The target was the daunorubicin resistance ATP-binding protein DrrA1-3-like C-terminal domain-containing protein.

Target sequence: MGLIHHPPVLFLDEPTTGIDPAARADMWAEIADLARGGTTVLLTTHYLEEADQLADQVAIVDRGRVVATGTPDTLKSGLRGDAVVVELAPEADPAHAEAVLVRAGAREITGEARIFRARVDDGAQAVPAFLAALEQAGVPVAAITVARPSLDDVYLRHTGRTLVAA

Starting minibinder, the first template: RKIITLIADGQSEDFLDALFEVIERFLNVSFTDAEPDEDADRNGIIAAAAIEREDDRYKLTVVYRNGGRATFRLKFNDSQ

Modelled complex:
Amino acid sequence: MGLIHHPPVLFLDEPTTGIDPAARADMWAEIADLARGGTTVLLTTHYLEEADQLADQVAIVDRGRVVATGTPDTLKSGLRGDAVVVELAPEADPAHAEAVLVRAGAREITGEARIFRARVDDGAQAVPAFLAALEQAGVPVAAITVARPSLDDVYLRHTGRTLVAA
Amino acid sequence: RKIITLIADGQSEDFLDALFEVIERFLNVSFTDAEPDEDADRNGIIAAAAIEREDDRYKLTVVYRNGGRATFRLKFNDSQ
Repeated sequence: MGLIHHPPVLFLDEPTTGIDPAARADMWAEIADLARGGTTVLLTTHYLEEADQLADQVAIVDRGRVVATGTPDTLKSGLRGDAVVVELAPEADPAHAEAVLVRAGAREITGEARIFRARVDDGAQAVPAFLAALEQAGVPVAAITVARPSLDDVYLRHTGRTLVAA
Repeated sequence: RKIITLIADGQSEDFLDALFEVIERFLNVSFTDAEPDEDADRNGIIAAAAIEREDDRYKLTVVYRNGGRATFRLKFNDSQ
């Protein structure tokens, strides 16, 4: 995906899809070099780490429409609160665990198998509360962590869907 | 300069419209109503695009995967 010349604005479609991690890092460095050289780069991606690494500005596009714009940080802070990831022990009942988490204040719960991701107002307060609620309900937990909102969360909020790897 | 990232699940229908909106919004430009030349596949998958200077104006050239090409003219707005 290299360029022979430096136009004022260049569009790149999924520039790192299908390449290995080392080649991806090299491509990110080349894109950053183009931008430092004066080229404005418009790139598409469904690989949100790429947006986190490169973007000065983000546009969320849903079926041909721009549904949200901003810096990565502004979009993430618009979600408010933190994410909490709960991994259940193998013997736990996922449906019971989900009900306990909802009752304890979890919002926008997503999950598959034994791993749940939920939004909370304050992760530092939510982690002890979720642990206590799950222990009292007899739901064994393998791990619980707090994370700041991600661009995946932003995409889900604005489109109602998760990104599908192509 | 700047890296503007469009987060999308591929190039869906009307992706060119989204691209125009991003260009106008983030680059503070307006398209000056130049019609696409002969692109019969306006909803095709965009393979490449660039904005380049042409005399005292700029143009967006879009190349589709099927080889089709479209050119659109634009100017920077006053508040550049």

All structures and effects on binding described here were computed, not measured.

The first variant put isoleucine in place of the binder's Lys2 and methionine in place of Ala48. Lys2 had made a backbone hydrogen bond with target Val41, while Ala48 grazed target Phe11. The pair ranked worse than the template. Ile2 kept the bond and added packing against target Thr40 and Asp56, and Met48 stayed peripheral, so the contacts did not explain the decline.

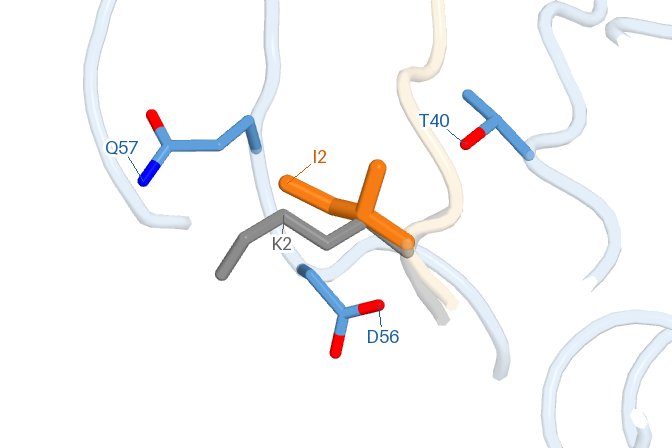
Isoleucine (orange) in place of Lys2 (gray), with target Thr40, Asp56 and Gln57 in blue. Here and below, any dashes link polar atoms that lie close in one sampled model; only those that persist from model to model count as bonds in the text.

Next came proline in place of Leu6 and glutamate in place of Asp9. Leu6 had paired its backbone with target Leu43 and Thr45; Asp9 hardly reached the target. This variant ranked far lower, and no reliable complex emerged. Proline lacks an amide hydrogen and may have disrupted strand pairing in this sequence, although its effect was not isolated.

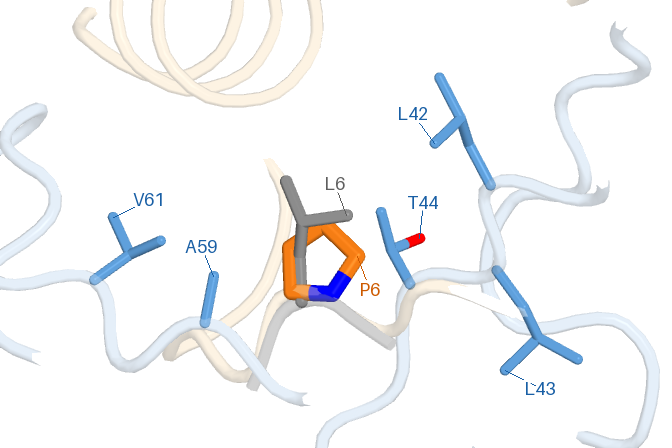
Proline in place of Leu6, with target Leu43, Thr44 and Val61.

Isoleucine in place of Leu19 and histidine in place of Arg25 altered the binder's first helix, where Leu19 had rested on target Phe11 and Arg25 had hydrogen-bonded to target Thr69. The result was a much poorer predicted binder that could not be placed with confidence. Both new residues favor helices less, which may have contributed.

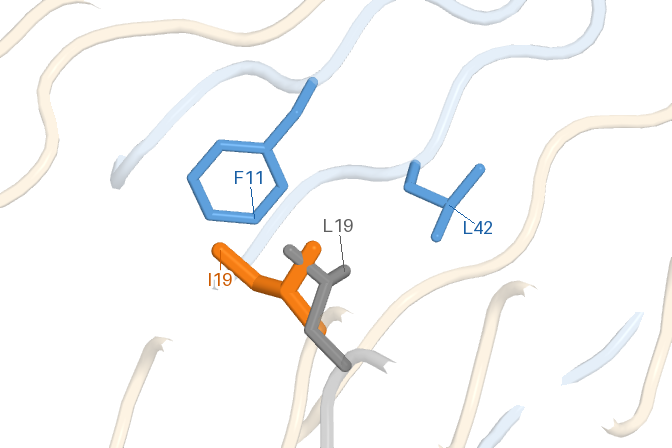
Isoleucine in place of Leu19, with target Phe11 and Leu42.

Another variant had methionine in place of Ile7 and leucine in place of Ile51. Ile7 had sat among target Leu48, Ala51, Val58, Ile60 and Tyr155, and Ile51 against target Val9. It ranked far better and became the template. Met7 left target Ala51 but reached Leu151, while Leu51 added a backbone hydrogen bond with target Val9. Longer reach into the hydrophobic pocket, better pairing of the binder's third strand, or both could explain the gain.

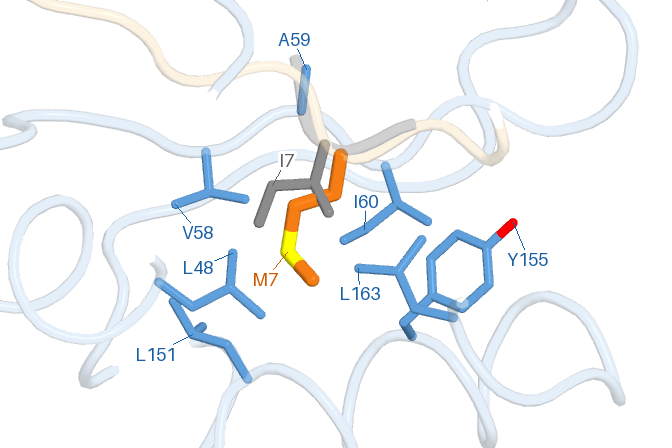
Methionine in place of Ile7, with target Leu48, Val58, Ile60, Leu151 and Tyr155.

Leucine in place of Glu52 was paired with tyrosine in place of the binder's Arg65. Glu52 had touched target Pro7, and Arg65 had formed a salt bridge with target Asp13. These mutations were expected to hurt. Leu52 still met the proline and Tyr65 hydrogen-bonded to the aspartate, but a neutral side chain probably could not make up for the lost charge pairing.

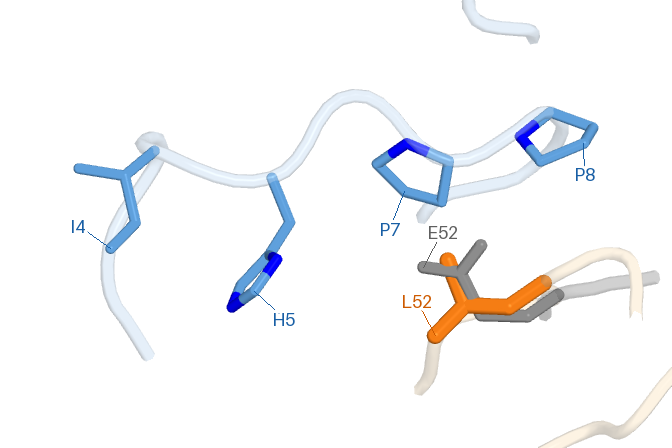
Leucine in place of Glu52, with target His5, Pro7 and Pro8.

The following variant combined isoleucine in place of Met7, arginine in place of Gln11, glutamine in place of Ala18 and serine in place of Leu51. On the target, the old residues had engaged the Leu48 pocket, Asp13, Val61 and Gly64, and Val9, respectively. It ranked far worse and gave no dependable binding geometry. Losing both recently adopted residues was a plausible cause, as was crowding at position 18.

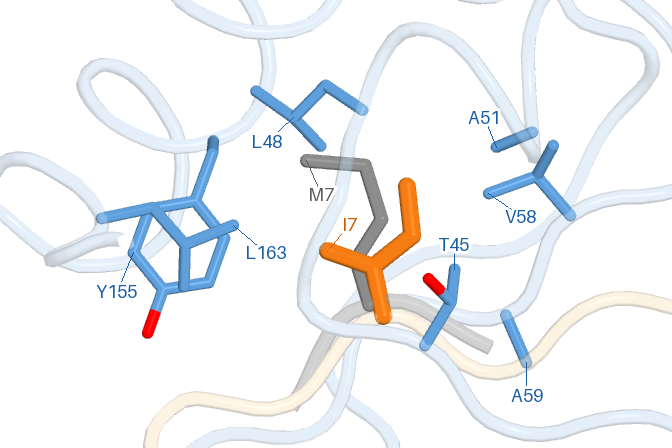
Isoleucine in place of Met7, with target Leu48, Ala51, Val58 and Tyr155.

Then came isoleucine in place of both Lys2 and Thr5, proline in place of Leu6 and methionine in place of Ala48. Lys2 had paired with target Val41, Thr5 with target Gln57 and Ala59, and Leu6 with target Leu43; Ala48 lay at the margin. This variant ranked higher and became the template.

The binder's first strand had slipped by one residue. Ile2 took over Ile3's site against target Ile31 and Ala35, Ile5 paired with target Leu43 and Thr45, and Pro6 met target Leu48, Val58 and Tyr155, where Met7 had been. The shift also moved Ile4 into Thr5's former nonpolar site, plausibly a better match. Three of these mutations had appeared in poorer variants, so their value seemed to depend on context, and none could be credited alone.

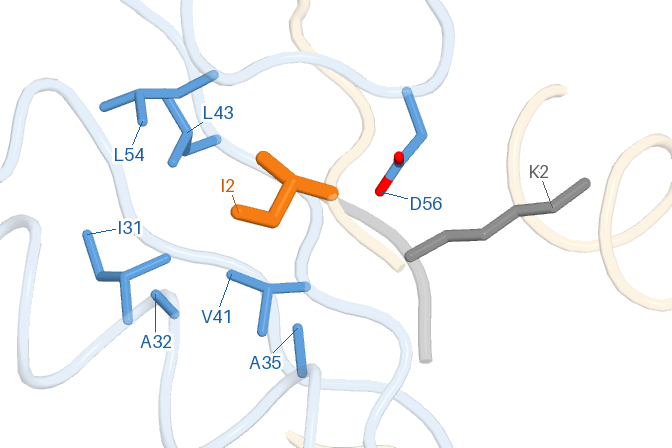
Isoleucine in place of Lys2, with target Ile31, Ala35, Val41 and Asp56.

Methionine in place of Ile4 was tried with leucine in place of Asp14. Ile4 had nestled against target Leu43, Ala51 and Ala55, and Asp14 had hydrogen-bonded to the backbone of target Gly64. The variant was a far poorer predicted binder. Met4 touched more of the target, including Trp28, but Leu14 lost the hydrogen bond, and binder Ala8 let go of target Tyr155. Binder Asp9 also approached the like-charged target Glu14. A disturbed loop may have outweighed the extra packing.

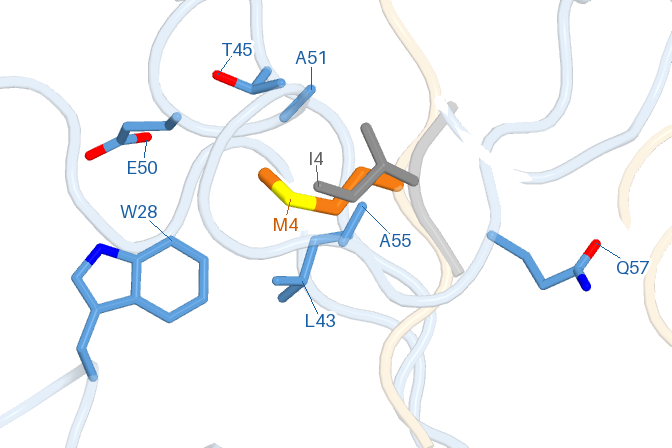
Methionine in place of binder Ile4, with target Trp28, Leu43, Ala51 and Ala55.

The next set was arginine in place of both Glu21 and Ala49, valine in place of Ile46 and alanine in place of Leu51. Glu21 had formed a salt bridge with target Arg65, Ile46 and Ala49 had contacted target Phe11, and Leu51 had paired with target Val9. Together the mutations were expected to hurt greatly. All four positions lost most or all of their contact, suggesting both charge repulsion at the helix and a loosened third strand.

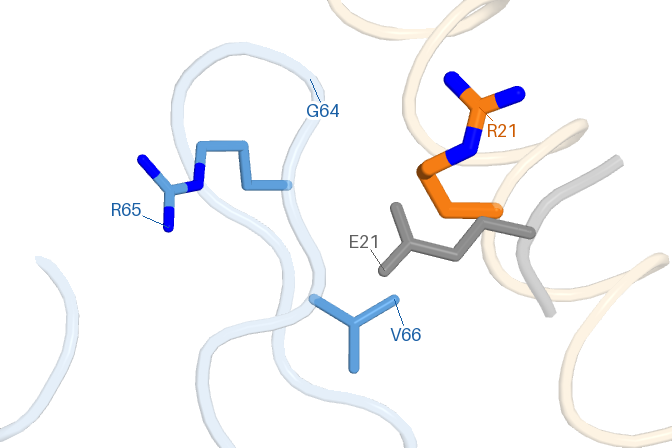
Arginine in place of Glu21, with target Gly64, Arg65 and Val66.

Leucine in place of Phe26 came with glycine in place of Asn28. Phe26 had lain across target Gln57 and Thr69, whereas Asn28 had no lasting contact. This variant ranked much lower. Leu26 retained only the threonine contact. The smaller side chain probably covered this surface less well, though glycine might also have loosened the adjoining loop.

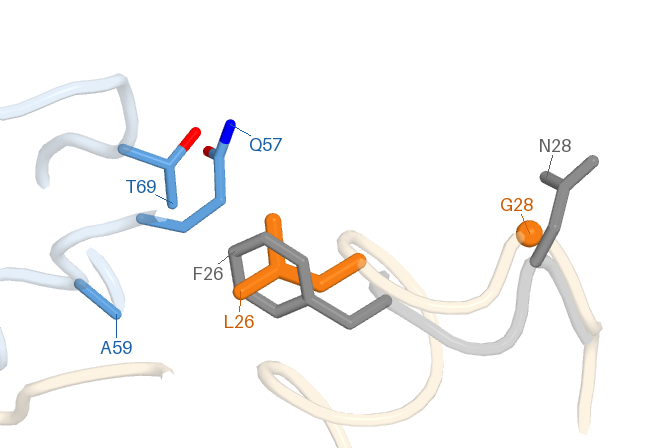
Leucine in place of Phe26 and glycine in place of Asn28, with target Gln57, Ala59 and Thr69.

A further variant carried phenylalanine in place of Ile5, leucine in place of Ala8, tryptophan in place of Asp14 and asparagine in place of Ala47. The old residues had hydrogen-bonded to the target at Leu43 and Thr45, Tyr155, Gly64, and Asp13, respectively. It ranked far worse. Phe5 gained packing against target Phe11 and Ala59, but of those bonds only the one to Leu43 survived. The added bulk may have pushed the backbones apart.

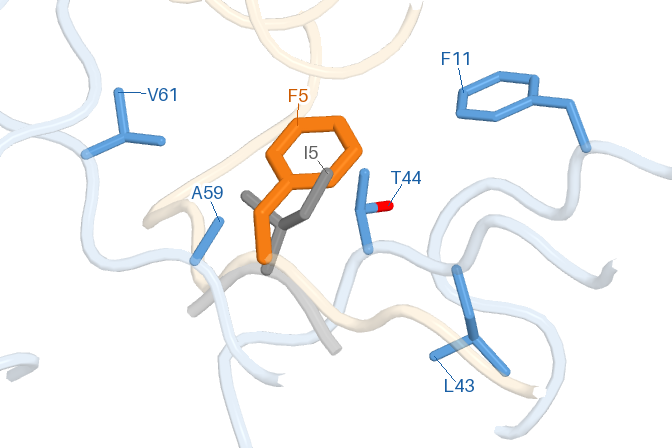
Phenylalanine in place of Ile5, with target Phe11, Leu43, Thr44, Ala59 and Val61.

Valine in place of Ile2, alanine in place of both Ile5 and Ile45, and glycine in place of Ala8 followed. Ile2 had touched target Ile31 and Ala35, Ile5 target Thr44 and Val61, and Ala8 target Tyr155 and Leu163; Ile45 only brushed target Asp13. This was a much poorer predicted binder. Val2 moved to target Leu54, Ala5 kept just a backbone bond to target Leu43, and Gly8 scarcely made contact. The smaller residues likely left the interface underfilled.

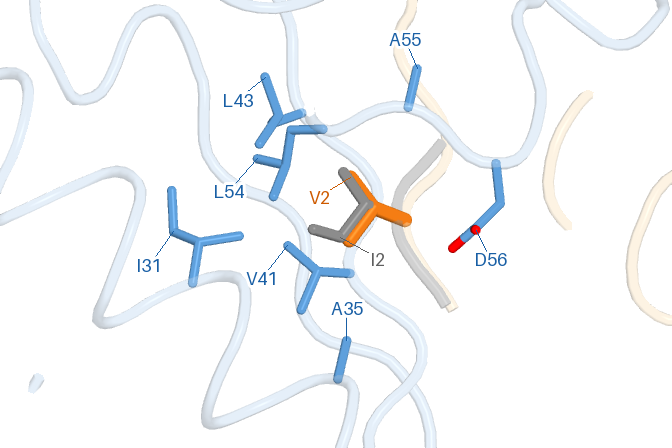
Valine in place of Ile2, with target Ile31, Ala35, Leu54 and Asp56.

Another combination put aspartate in place of Pro6, lysine in place of Ser12, isoleucine in place of Leu51 and tryptophan in place of Arg53. Pro6 had occupied the target's Leu48 pocket and Leu51 had paired with target Val9, while the others made only glancing contact. The variant ranked far lower, with no trustworthy model of the complex. Introducing a charge at a hydrophobic site was one possible cause.

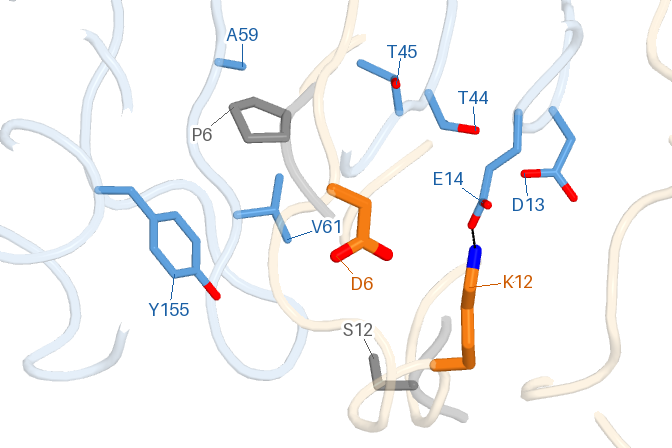
Aspartate in place of Pro6 and lysine in place of Ser12, with target Asp13, Thr45, Val61 and Tyr155.

Valine in place of Ala50 was combined with leucine in place of Val63. Ala50 had touched target Pro7, and Val63 had no consistent target partner. The ranking was essentially unchanged, and the template stayed. Val50 additionally reached target Leu3 while Leu63 remained off the interface, suggesting that extra packing at this edge was worth little.

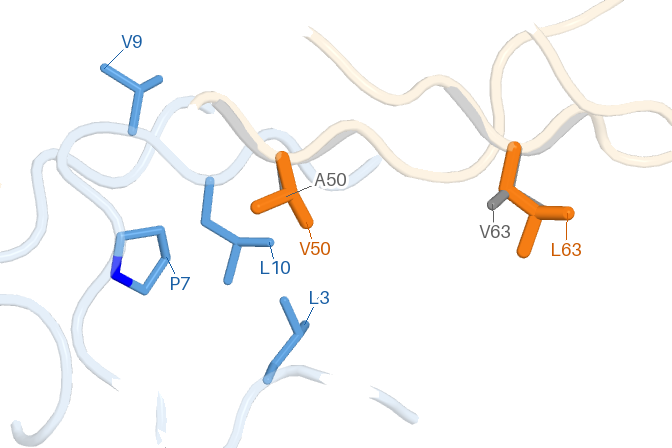
Valine in place of Ala50 and leucine in place of Val63, with target Leu3, Pro7, Val9 and Leu10.

Valine in place of Ala18 was tested with arginine in place of Ala47. Ala18 had sat against target Val61 and Gly64, and Ala47 had paired with the backbone of target Asp13. This variant ranked about level with the template and was not kept. Val18 preserved the packing, although it and binder Asp14 lost their hydrogen bonds to target Gly64. Arg47 retained its backbone bond, perhaps explaining why so different a side chain was tolerated.

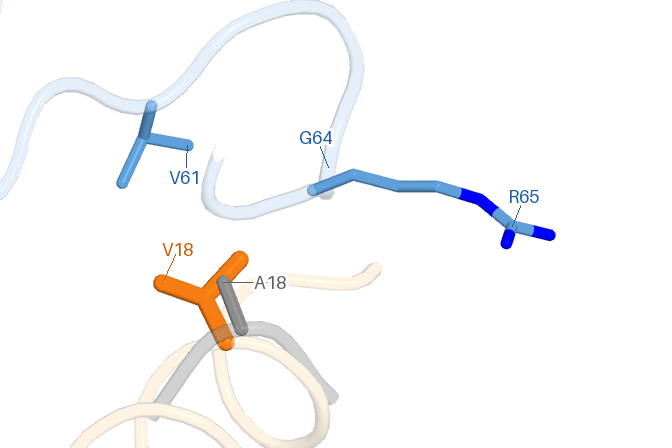
Valine in place of Ala18, with target Val61, Gly64 and Arg65.

Phenylalanine in place of Leu19 was joined by methionine in place of Phe26. Leu19 had contacted target Phe11, and Phe26 target Gln57 and Thr69. The pair was expected to hurt. Phe19 added target Leu42, but Met26 made no stable contact and binder Leu27 left target Val9. As with leucine earlier, losing the ring at position 26 may have been costly, though neither variant isolated it.

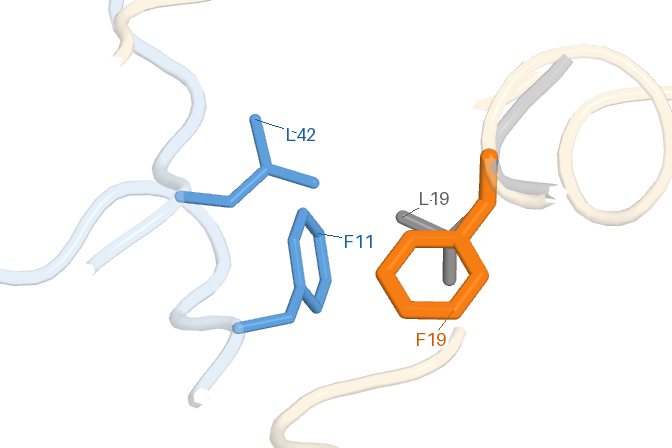
Phenylalanine in place of Leu19, with target Phe11 and Leu42.

The best design was therefore the template with the shifted strand, which ranked far above the start and carried Ile2, Ile5, Pro6, Met7, Met48 and Leu51.

Its sequence: RIIIIPMADGQSEDFLDALFEVIERFLNVSFTDAEPDEDADRNGIIAMAALEREDDRYKLTVVYRNGGRATFRLKFNDSQ

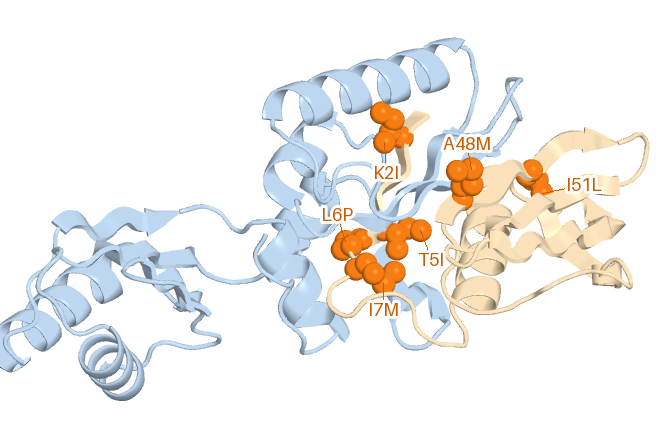
The whole final complex, with the target pale blue, the binder pale orange and side chains that differ from the start as orange spheres.

Overall, the predictions favored a hydrophobic first strand whose backbone paired with target Val41, Leu43 and Thr45 on one side and Asp56, Gln57 and Ala59 on the other. In the best design, isoleucines filled binder positions 2 to 5, and Pro6 supplied the nonpolar side chain for the target's Leu48 pocket. A second stretch of backbone pairing joined binder Ala47, Ala49 and Leu51 to target Asp13, Phe11 and Val9.

On the binder's helix, the predictions favored nonpolar residues at 15 and 19 against target Phe11, a small residue at 18 and an aromatic ring at 26. Salt bridges from binder Asp9, Glu21 and Arg65 to target Arg161, Arg65 and Asp13, respectively, completed the interface. Because mutations came in groups, the cautions remained inferences: avoid removing those charges, placing a charge in the hydrophobic pocket, shrinking the first strand's side chains, or adding bulk that disrupts its backbone pairing.